Scientist: The starting design is a 63-residue minibinder against proteasome activator 28 from Dictyostelium discoideum.

Target sequence: MSKNNSTVIKMDEQVLKYKEDLYEKTVHHLKVTIPKKIAEYQELAKSYGQNSENEQDGQTSKKRKLDSEDYVLMPIEDLIKTNRVIMETHQKFKKAYIELIETFSVIRGWISLNIPRIEDGNNFGVDVQEDIITQITKLEEVYTSLLDGSESYFASRASLVKKILKHKDIEAYRYSLAQVDEKEFTRFSFSYFDLANNYATTYSLIVKNFAKLETPRPTNASNIY

Starting binder: SSLFDRFQARYSGMSADELKAKKKAIIDRMKSEDDDDDLSDDDVTLYLIMIYALDELYRKATQ

Structure prediction before any mutation:
């Protein structure tokens, strides 16, 4: 068979199937996955606040579990241990961040494969598609940067642990280590709220524009094929 | 992709007594006074991750 002096490249059946699979997953995420995650993280954000106020046993309600003075007095072997609560929480958030990235990456992939052929004329719907791809990409980049949070925490602690081991009599380094851990707890206290909010705002943007994401160019009257 | 997962896999076959001994050896290495070769921040970071992995395995082994 000769090449007929022209090359025709058509969309392969496997790619069309992949696009259809992404569409089905996108619809499922918008109808089920994301609303469930929003509700889940709103509830976890409330639950986190209630745990911090669950100190109704009389006179002990005013003290936190560990404070800076505990770090100053603690044996060095206990001080150099990684705070287990912080690390468990990092693992929970890492899983949550991966789930967010995967969910929106599916949606972005579908939108990207649904960008129509480049043509002169009305491109407003394509501009909407590209704008939403940009917003999803920014969201994914934020949470990708947070995936290494436990390694950043270890690195922050390592510098102070090294100083504590070299200068065992300088209490300021122990106090600084307490502040590293306190900052980490503070970051966690907002993270569930941030997850719920970031899911909700991006969800709202996608849903409000879904018609344009699906059909970026209007069909004219002659489209009877 | 985490260093924690790699260290946890590396030590996963150790008994509780072996895990405790390995952790002590790492802590003793960090505390050594004999030679003041400064450990880098990266070295200490790795040791802290190793200690965390050993503590998690020890907790599982002694539940």
């Amino acid at each position: 068979m000769s090449k007929n002096n022209s090359t025709v490249i058509k969309m392969d059946e496997q790619v069309l199937k992949y696009k259809e699979d992404l569409y089905e997953k996108t619809v499922h995420h918008l109808k089920v996955t994301i609303p469930k995650k929003i509700a889940e993280y709103q509830e976890l954000a409330k639950s986190y606040g209630q745990n911090s106020e669950n100190e109704q046993d009389g006179q002990t309600s005013k003290k936190r579990k560990l404070d800076s003075e505990d770090y100053v007095l603690m044996p060095i072997e206990d001080l150099i241990k990684t705070n287990r609560v912080i690390m468990e929480t990092h693992q929970k958030f890492k899983k949550a961040y991966i789930e967010l990235i995967e969910t929106f990456s599916v949606i972005r992939g579908w939108i990207s494969l649904n960008i129509p052929r480049i043509e002169d004329g009305n491109n407003f719907g394509v501009d909407v598609q590209e704008d939403i791809i940009t917003q999803i990409t920014k969201l994914e980049e934020v949470y990708t940067s947070l995936l290494d949070g436990s390694e950043s925490y270890f690195a922050s602690r390592a510098s102070l642990v090294k100083k504590i081991l070299k200068h065992k009599d300088i209490e300021a380094y122990r106090y600084s280590l307490a502040q590293v851990d306190e900052k980490e707890f503070t970051r966690f206290s907002f993270s569930y709220f941030d997850l719920a909010n970031n899911y909700a705002t991006t969800y709202s943007l996608i849903v409000k524009n879904f018609a344009k994401l699906e059909t970026p160019r209007p069909t004219n009257a002659s489209n009877i094929y | 992709s985490s260093l924690f997962d790699r260290f946890q896999a590396r030590y996963s076959g150790m008994s509780a007594d072996e895990l405790k001994a390995k952790k002590k050896a790492i802590i003793d290495r960090m505390k050594s006074e004999d030679d003041d070769d400064d450990l880098s921040d990266d070295d200490v970071t790795l040791y802290l991750i190793m200690i965390y992995a050993l503590d998690e395995l020890y907790r599982k082994a002694t539940q």

How does the binder sit?

Colleague: Every structure and binding outcome here comes from computation, with nothing measured. On the binder's third helix, V44, T45, L48, I49 and Y52 cover a largely nonpolar target patch around M87, F154, A158 and V161. On its second helix, I27 meets target I80 and M30 meets target L165. Salt bridges join binder K31, D41 and E56 to target E77, K162 and R84, respectively, while binder K23 and R59 sit near like charges, target K81 and R84.

Scientist: What consequence does E33D/I49T have for binding?

Colleague: Predicted binding becomes weaker, so the starting design remains the incumbent, the best so far. Binder E33 grazes target K168, and I49 rests on target F154. Threonine offers that ring less nonpolar surface, but the variant cannot be placed reliably, and neither substitution can be singled out.

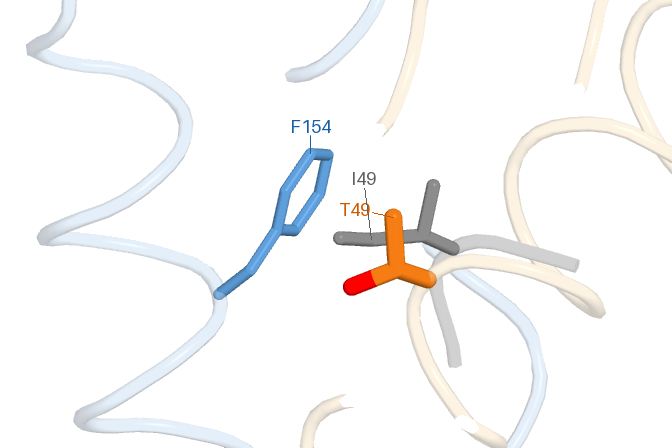
I49T beside target F154, with the old side chain gray, the new one orange and the target's residues blue. In every panel, a dashed line is a polar contact in that particular model; the text counts only contacts that most of the models share.

Scientist: How would L3N/D41K/I49F/R59W change the interaction?

Colleague: It is predicted to weaken it. In the incumbent, L3 skims target E151, D41 pairs with target K162, and I49 and R59 lie against target F154 and R84. The new arrangement is uncertain. D41K could turn an attraction into repulsion, though it is not tested alone.

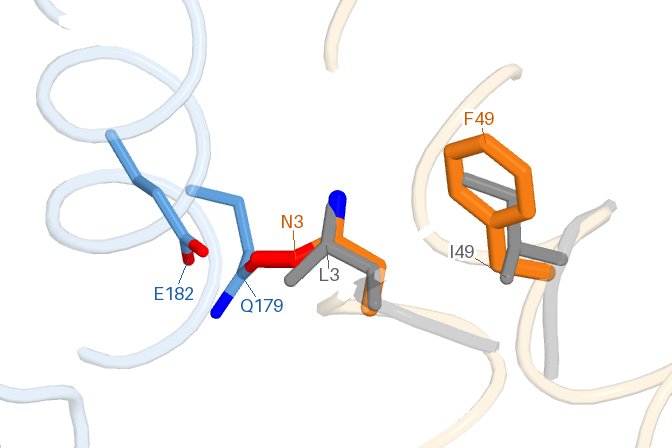
L3N and I49F with target Q179 and E182, the old binder overlaid on the new pose.

Scientist: Would S2E/F4Q/S40A/V44A be expected to bind less well than the incumbent?

Colleague: Yes, weaker binding is predicted. Binder S2, F4 and S40 hardly reach the target, whereas V44 nestles against target A158, V161 and K162. Alanine may underfill that space, but there is no dependable pose to confirm it.

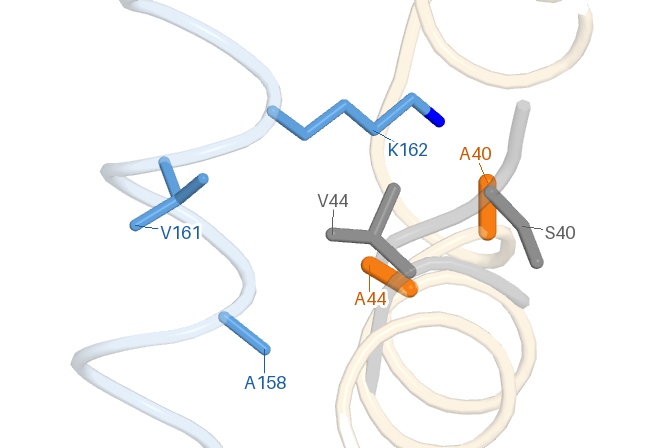
V44A and S40A with target A158, V161 and K162.

Scientist: Categorise I27H/I49M: is it predicted to be affinity-enhancing, affinity-reducing or affinity-neutral?

Colleague: Affinity-reducing, by prediction. The binder's isoleucines lie against target I80 and F154. Histidine is more polar and methionine more flexible, so either might fit these surfaces less well; where they end up is unresolved.

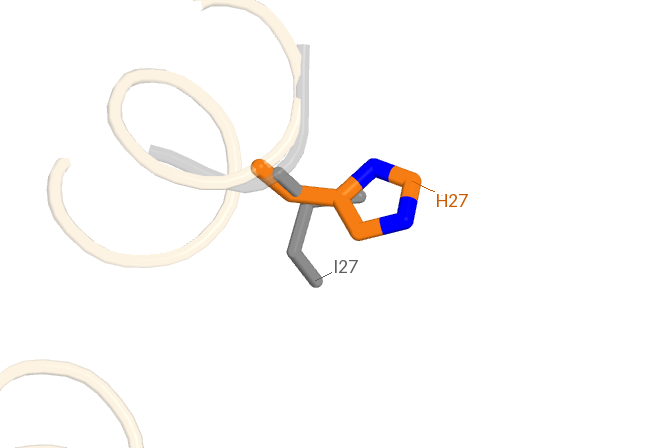
I27H, with the old binder overlaid on the new pose and no target residue near enough to draw.

Scientist: Say what I27N/K31N/D36W/R59E does to the interaction.

Colleague: It loosens the predicted interaction. Binder D36 only brushes target K166, and R59E could in principle attract target R84. However, the asparagines replace a nonpolar partner for target I80 and a charged partner for target E77. Those losses may dominate, although the variant's placement is unclear.

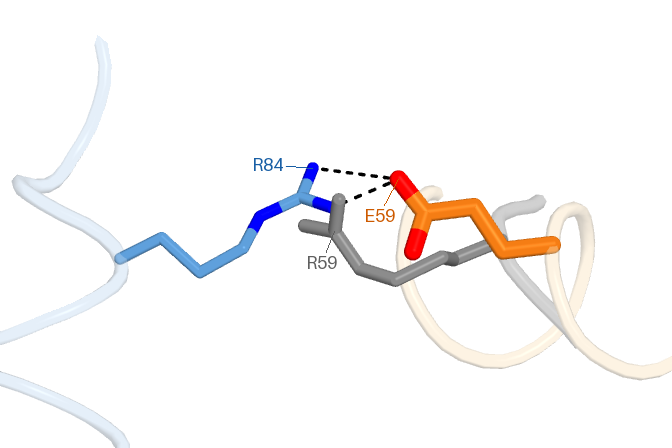
R59E with target R84.

Scientist: What consequence does M30F/S40T/L48I/I49T have?

Colleague: Computed binding becomes weaker. Binder S40 is peripheral, but M30 meets target L165, and L48 and I49 cover the target's F154 region. Several packed side chains change shape together, and without a trustworthy pose the contacts do not explain the result.

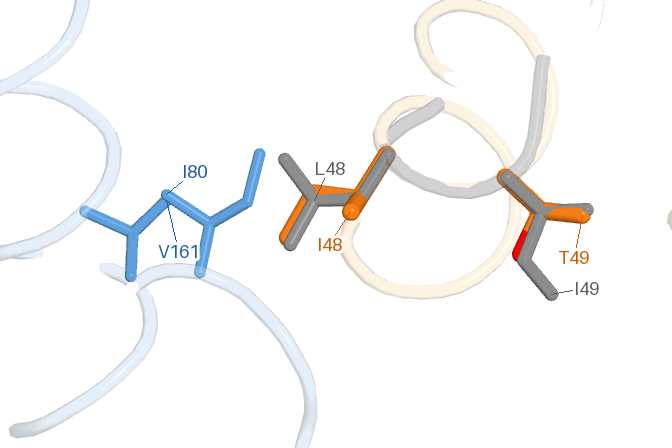
L48I and I49T with target I80 and V161, the old binder superposed on the new pose.

Scientist: How would L39W/Y52N change the interaction?

Colleague: It would be expected to weaken it. Binder L39 makes a backbone hydrogen bond to target K162, and Y52 spans target T82, M87 and F154. No clear pose emerges, but asparagine seems too small to replace that ring, and the bulky tryptophan may also interfere.

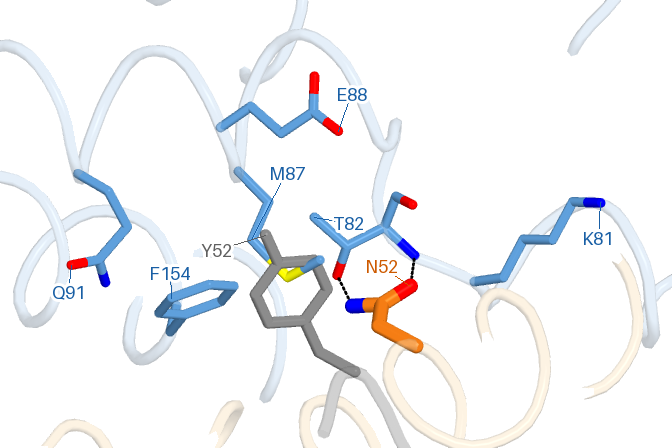
Y52N with target K81, T82, M87, E88, Q91 and F154.

Scientist: Is weaker binding expected from D38Y/S40Q/L48Y/Y52E?

Colleague: Yes, that is the prediction. Binder loop residues D38 and S40 contribute little contact, while L48 and Y52 both lean on target F154. A larger residue at 48 could crowd the patch, and a charge at 52 could be costly to bury. Both are inferences, since the new geometry is uncertain.

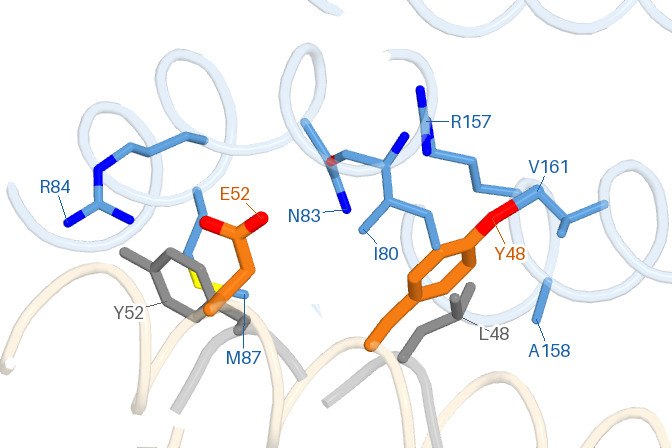
L48Y and Y52E with target I80, N83, R84, M87, R157, A158 and V161.

Scientist: Categorise D38E/I49L by its effect on predicted affinity.

Colleague: It is predicted to be affinity-reducing. Binder D38 has no lasting partner, and I49 touches target F154. Both substitutions are conservative, yet the variant finds no convincing position, and the contacts do not say why.

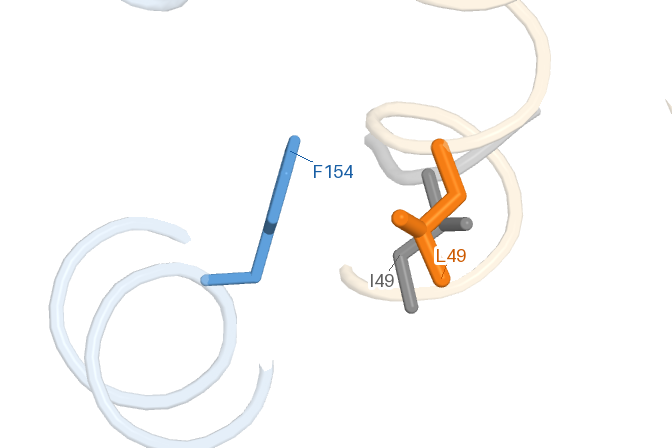
I49L with target F154.

Scientist: Say what K22R/E33D does to the interaction.

Colleague: Nothing notable; the modelled interaction holds, and the starting design stays the incumbent. Binder position 22 has no steady contact either way. D33 forms a salt bridge with target K168, which E33 only grazes, and binder D5 gains one with target K94. Binder I27 shifts from target I80 to E77. Exposed salt bridges may add little because water competes for the charges.

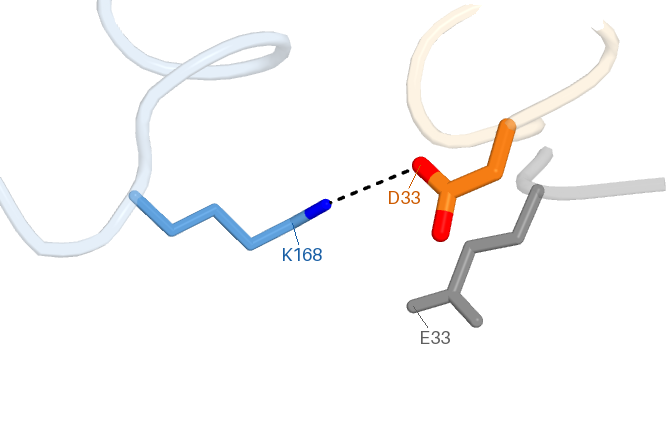
E33D with target K168.

Scientist: What consequence does E56L/R59W have for binding?

Colleague: Predicted binding becomes stronger, and this variant becomes the incumbent. Binder position 56 trades its salt bridge with target R84 for packing against target M87 and Q91. At 59, tryptophan removes a positive charge beside target R84 and spreads across target T82, R84 and M87. This region seems to welcome nonpolar cover, though the credit belongs to the pair. Binder M30 also gains contact with target I80.

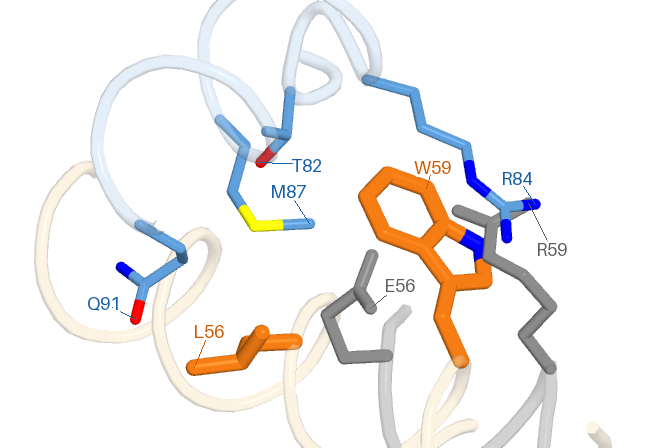
R59W and E56L with target T82, R84, M87 and Q91.

Scientist: How would M30F/L48I/I49T/W59Y change the interaction?

Colleague: It would greatly weaken it, according to the prediction. In the incumbent, M30 touches target I80 and L165, L48 meets target R157 and A158, and I49 meets target F154. Tyrosine may cover the target's R84 region less fully than tryptophan, but the other three substitutions also appear together in an earlier losing trial. With no reliable pose, the cause stays open.

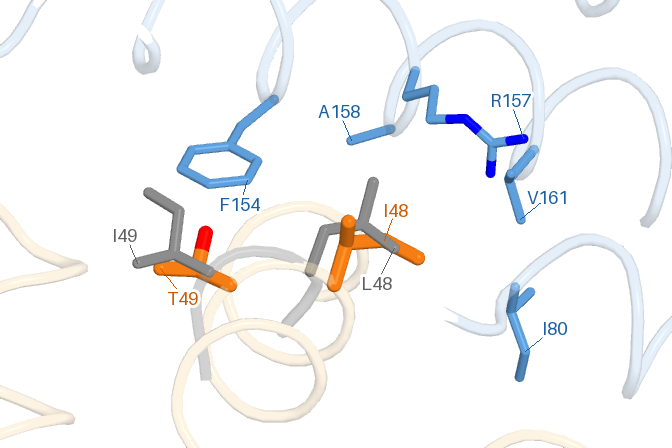
L48I and I49T with target I80, F154, R157, A158 and V161.

Scientist: Would K31I/I49T be expected to bind less well than the incumbent?

Colleague: Yes, weaker binding is expected. Binder I31 keeps contact with target I76 and E77 and adds I80, but cannot form lysine's salt bridge. Binder T49 now only skims target F154, and T45 loses that ring, although binder F4 reaches it. The cost may come from this particular rearrangement rather than from either residue alone.

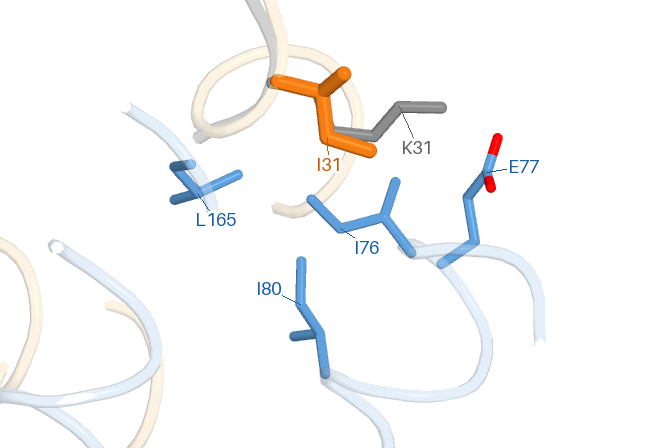
K31I with target I76, E77, I80 and L165.

Scientist: Categorise K23M/T45V/I49T/D55Q: enhancing, reducing or neutral.

Colleague: Strongly affinity-enhancing in the prediction, so all four substitutions join the incumbent. Binder D55 hydrogen-bonds to target T82; Q55 bonds to that residue's backbone and lies along target K81. K23M removes a positive charge near the same lysine, leaving no steady contact. Binder position 45 moves from target F154 to A158, whose methyl group suits valine. Binder T49 keeps contact with target F154, and F4 settles against target M87 and F154. No substitution is isolated, but threonine at 49 is evidently acceptable in this setting.

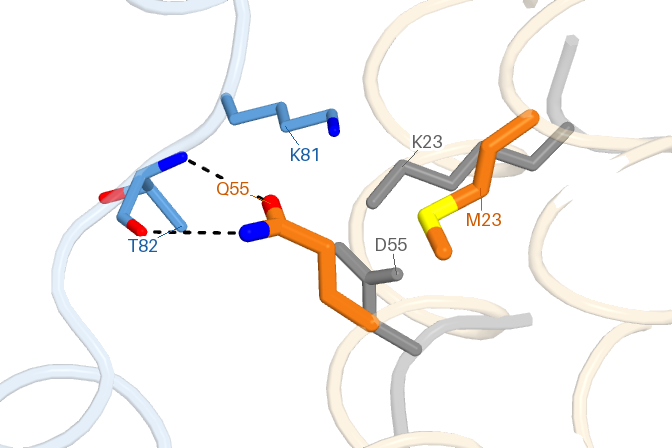
D55Q and K23M with target K81 and T82.

Scientist: Say what Y52A/Q63A does to the interaction.

Colleague: It loosens the computed interaction. Binder Y52 lies among target K81, T82, M87, F154 and R157, hydrogen-bonding to R157 and the backbone of target I80. Alanine keeps only the M87 and F154 contacts. Binder Q63 scarcely reaches target R84 and E88, so losing the tyrosine's ring and hydroxyl is the likelier cause.

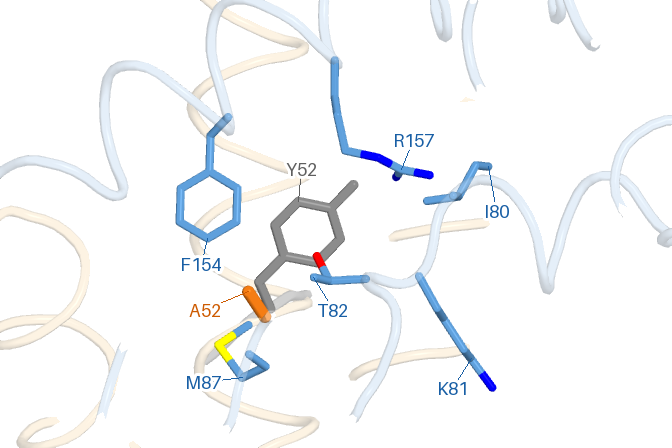
Y52A with target I80, K81, T82, M87, F154 and R157.

Scientist: What consequence does D34A/L48I have?

Colleague: Binding is predicted to become stronger, and both substitutions are carried forward. Binder D34 has no stable contact, whereas A34 rests on target L165, a natural partner for a small nonpolar group. Binder I48 keeps target A158 and V161 and exchanges R157 for F154. Binder M30 also regains target L165, and D35 pairs with target K168. Better nonpolar fit is a plausible reason, though L48I also occurs in losing combinations and cannot take the credit alone.

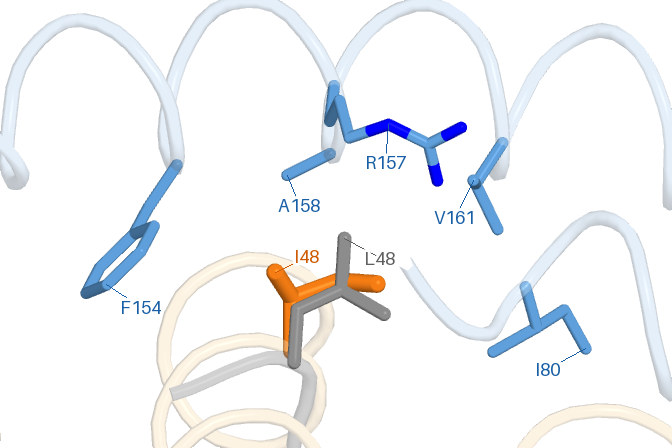
L48I with target I80, F154, R157, A158 and V161.

Scientist: How would D28A/M30F/K31I/Q63A change the interaction?

Colleague: It likely wouldn't change it, by prediction, so the incumbent stays. Binder positions 28 and 63 remain marginal. F30 extends from target L165 to I80 and V161, while I31 swaps a salt bridge for packing against target I76, E77 and I80. Losses may offset this: binder I27 leaves target I80, V45 leaves target A158, and L39 loses its hydrogen bond to target K162.

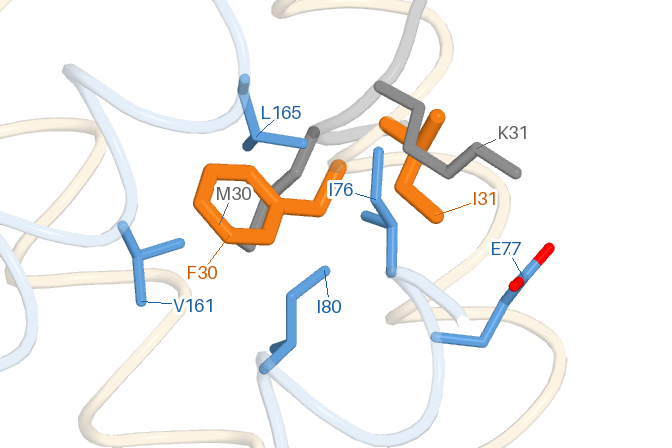
K31I and M30F with target I76, E77, I80, V161 and L165.

Scientist: Would S2K/D41W/Y52I/Q55E be expected to bind less well than the incumbent?

Colleague: Yes, much weaker binding is predicted. Binder S2 only brushes target D148, but D41W removes the charge that pairs with target K162, and Y52I removes the central ring and its hydroxyl. Glutamate at 55 also lacks glutamine's amide donor, which may matter at the backbone of target T82. Any of these could contribute, and the variant has no well-defined pose.

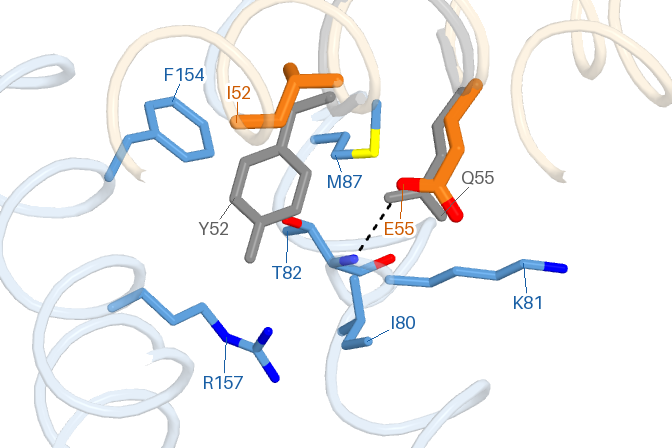
Y52I and Q55E with target I80, K81, T82, M87, F154 and R157.

Scientist: Which design is best overall?

Colleague: The one carrying K23M/D34A/T45V/L48I/I49T/D55Q/E56L/R59W. It is predicted to bind far better than the starting design, with a confidently modelled interface.

Final binder: SSLFDRFQARYSGMSADELKAKMKAIIDRMKSEADDDDLSDDDVVLYITMIYALQLLYWKATQ

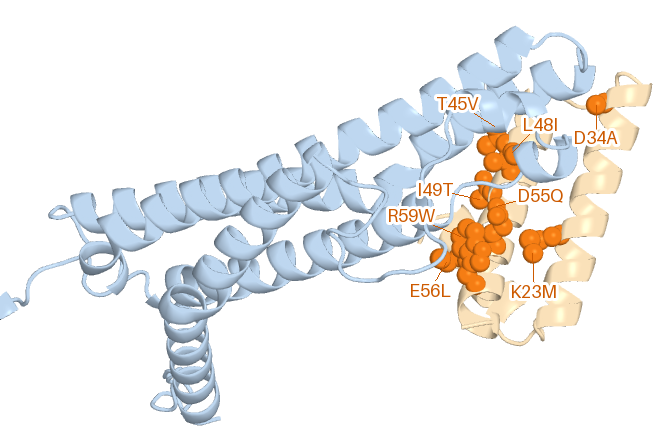
The whole final complex, with the target pale blue, the binder pale orange and side chains that differ from the start as orange spheres.

Scientist: What does this target want from a binder?

Colleague: The predictions favor a third helix with compact nonpolar side chains at binder positions 44, 45 and 48, covering target F154, A158 and V161, helped by binder F4 and T49 at the ring. They favor tyrosine at 52 for both packing and hydrogen bonds, glutamine at 55 for the backbone of target T82, and leucine at 56 with tryptophan at 59 over target R84, M87 and Q91.

Around that core, they favor nonpolar binder residues at 27, 30 and 34 against target I80 and L165, an uncharged residue at 23, and acids at 35 and 41 facing target K168 and K162. Binder K31 pairs with target E77, though isoleucine is tolerated there in one combination.

They disfavor combinations that replace binder Y52 or D41, shrink V44 or make I27 polar, and extra contacts at the rim do not reliably help. Because the substitutions come in groups, each preference is best supported alongside the residues that accompany it here.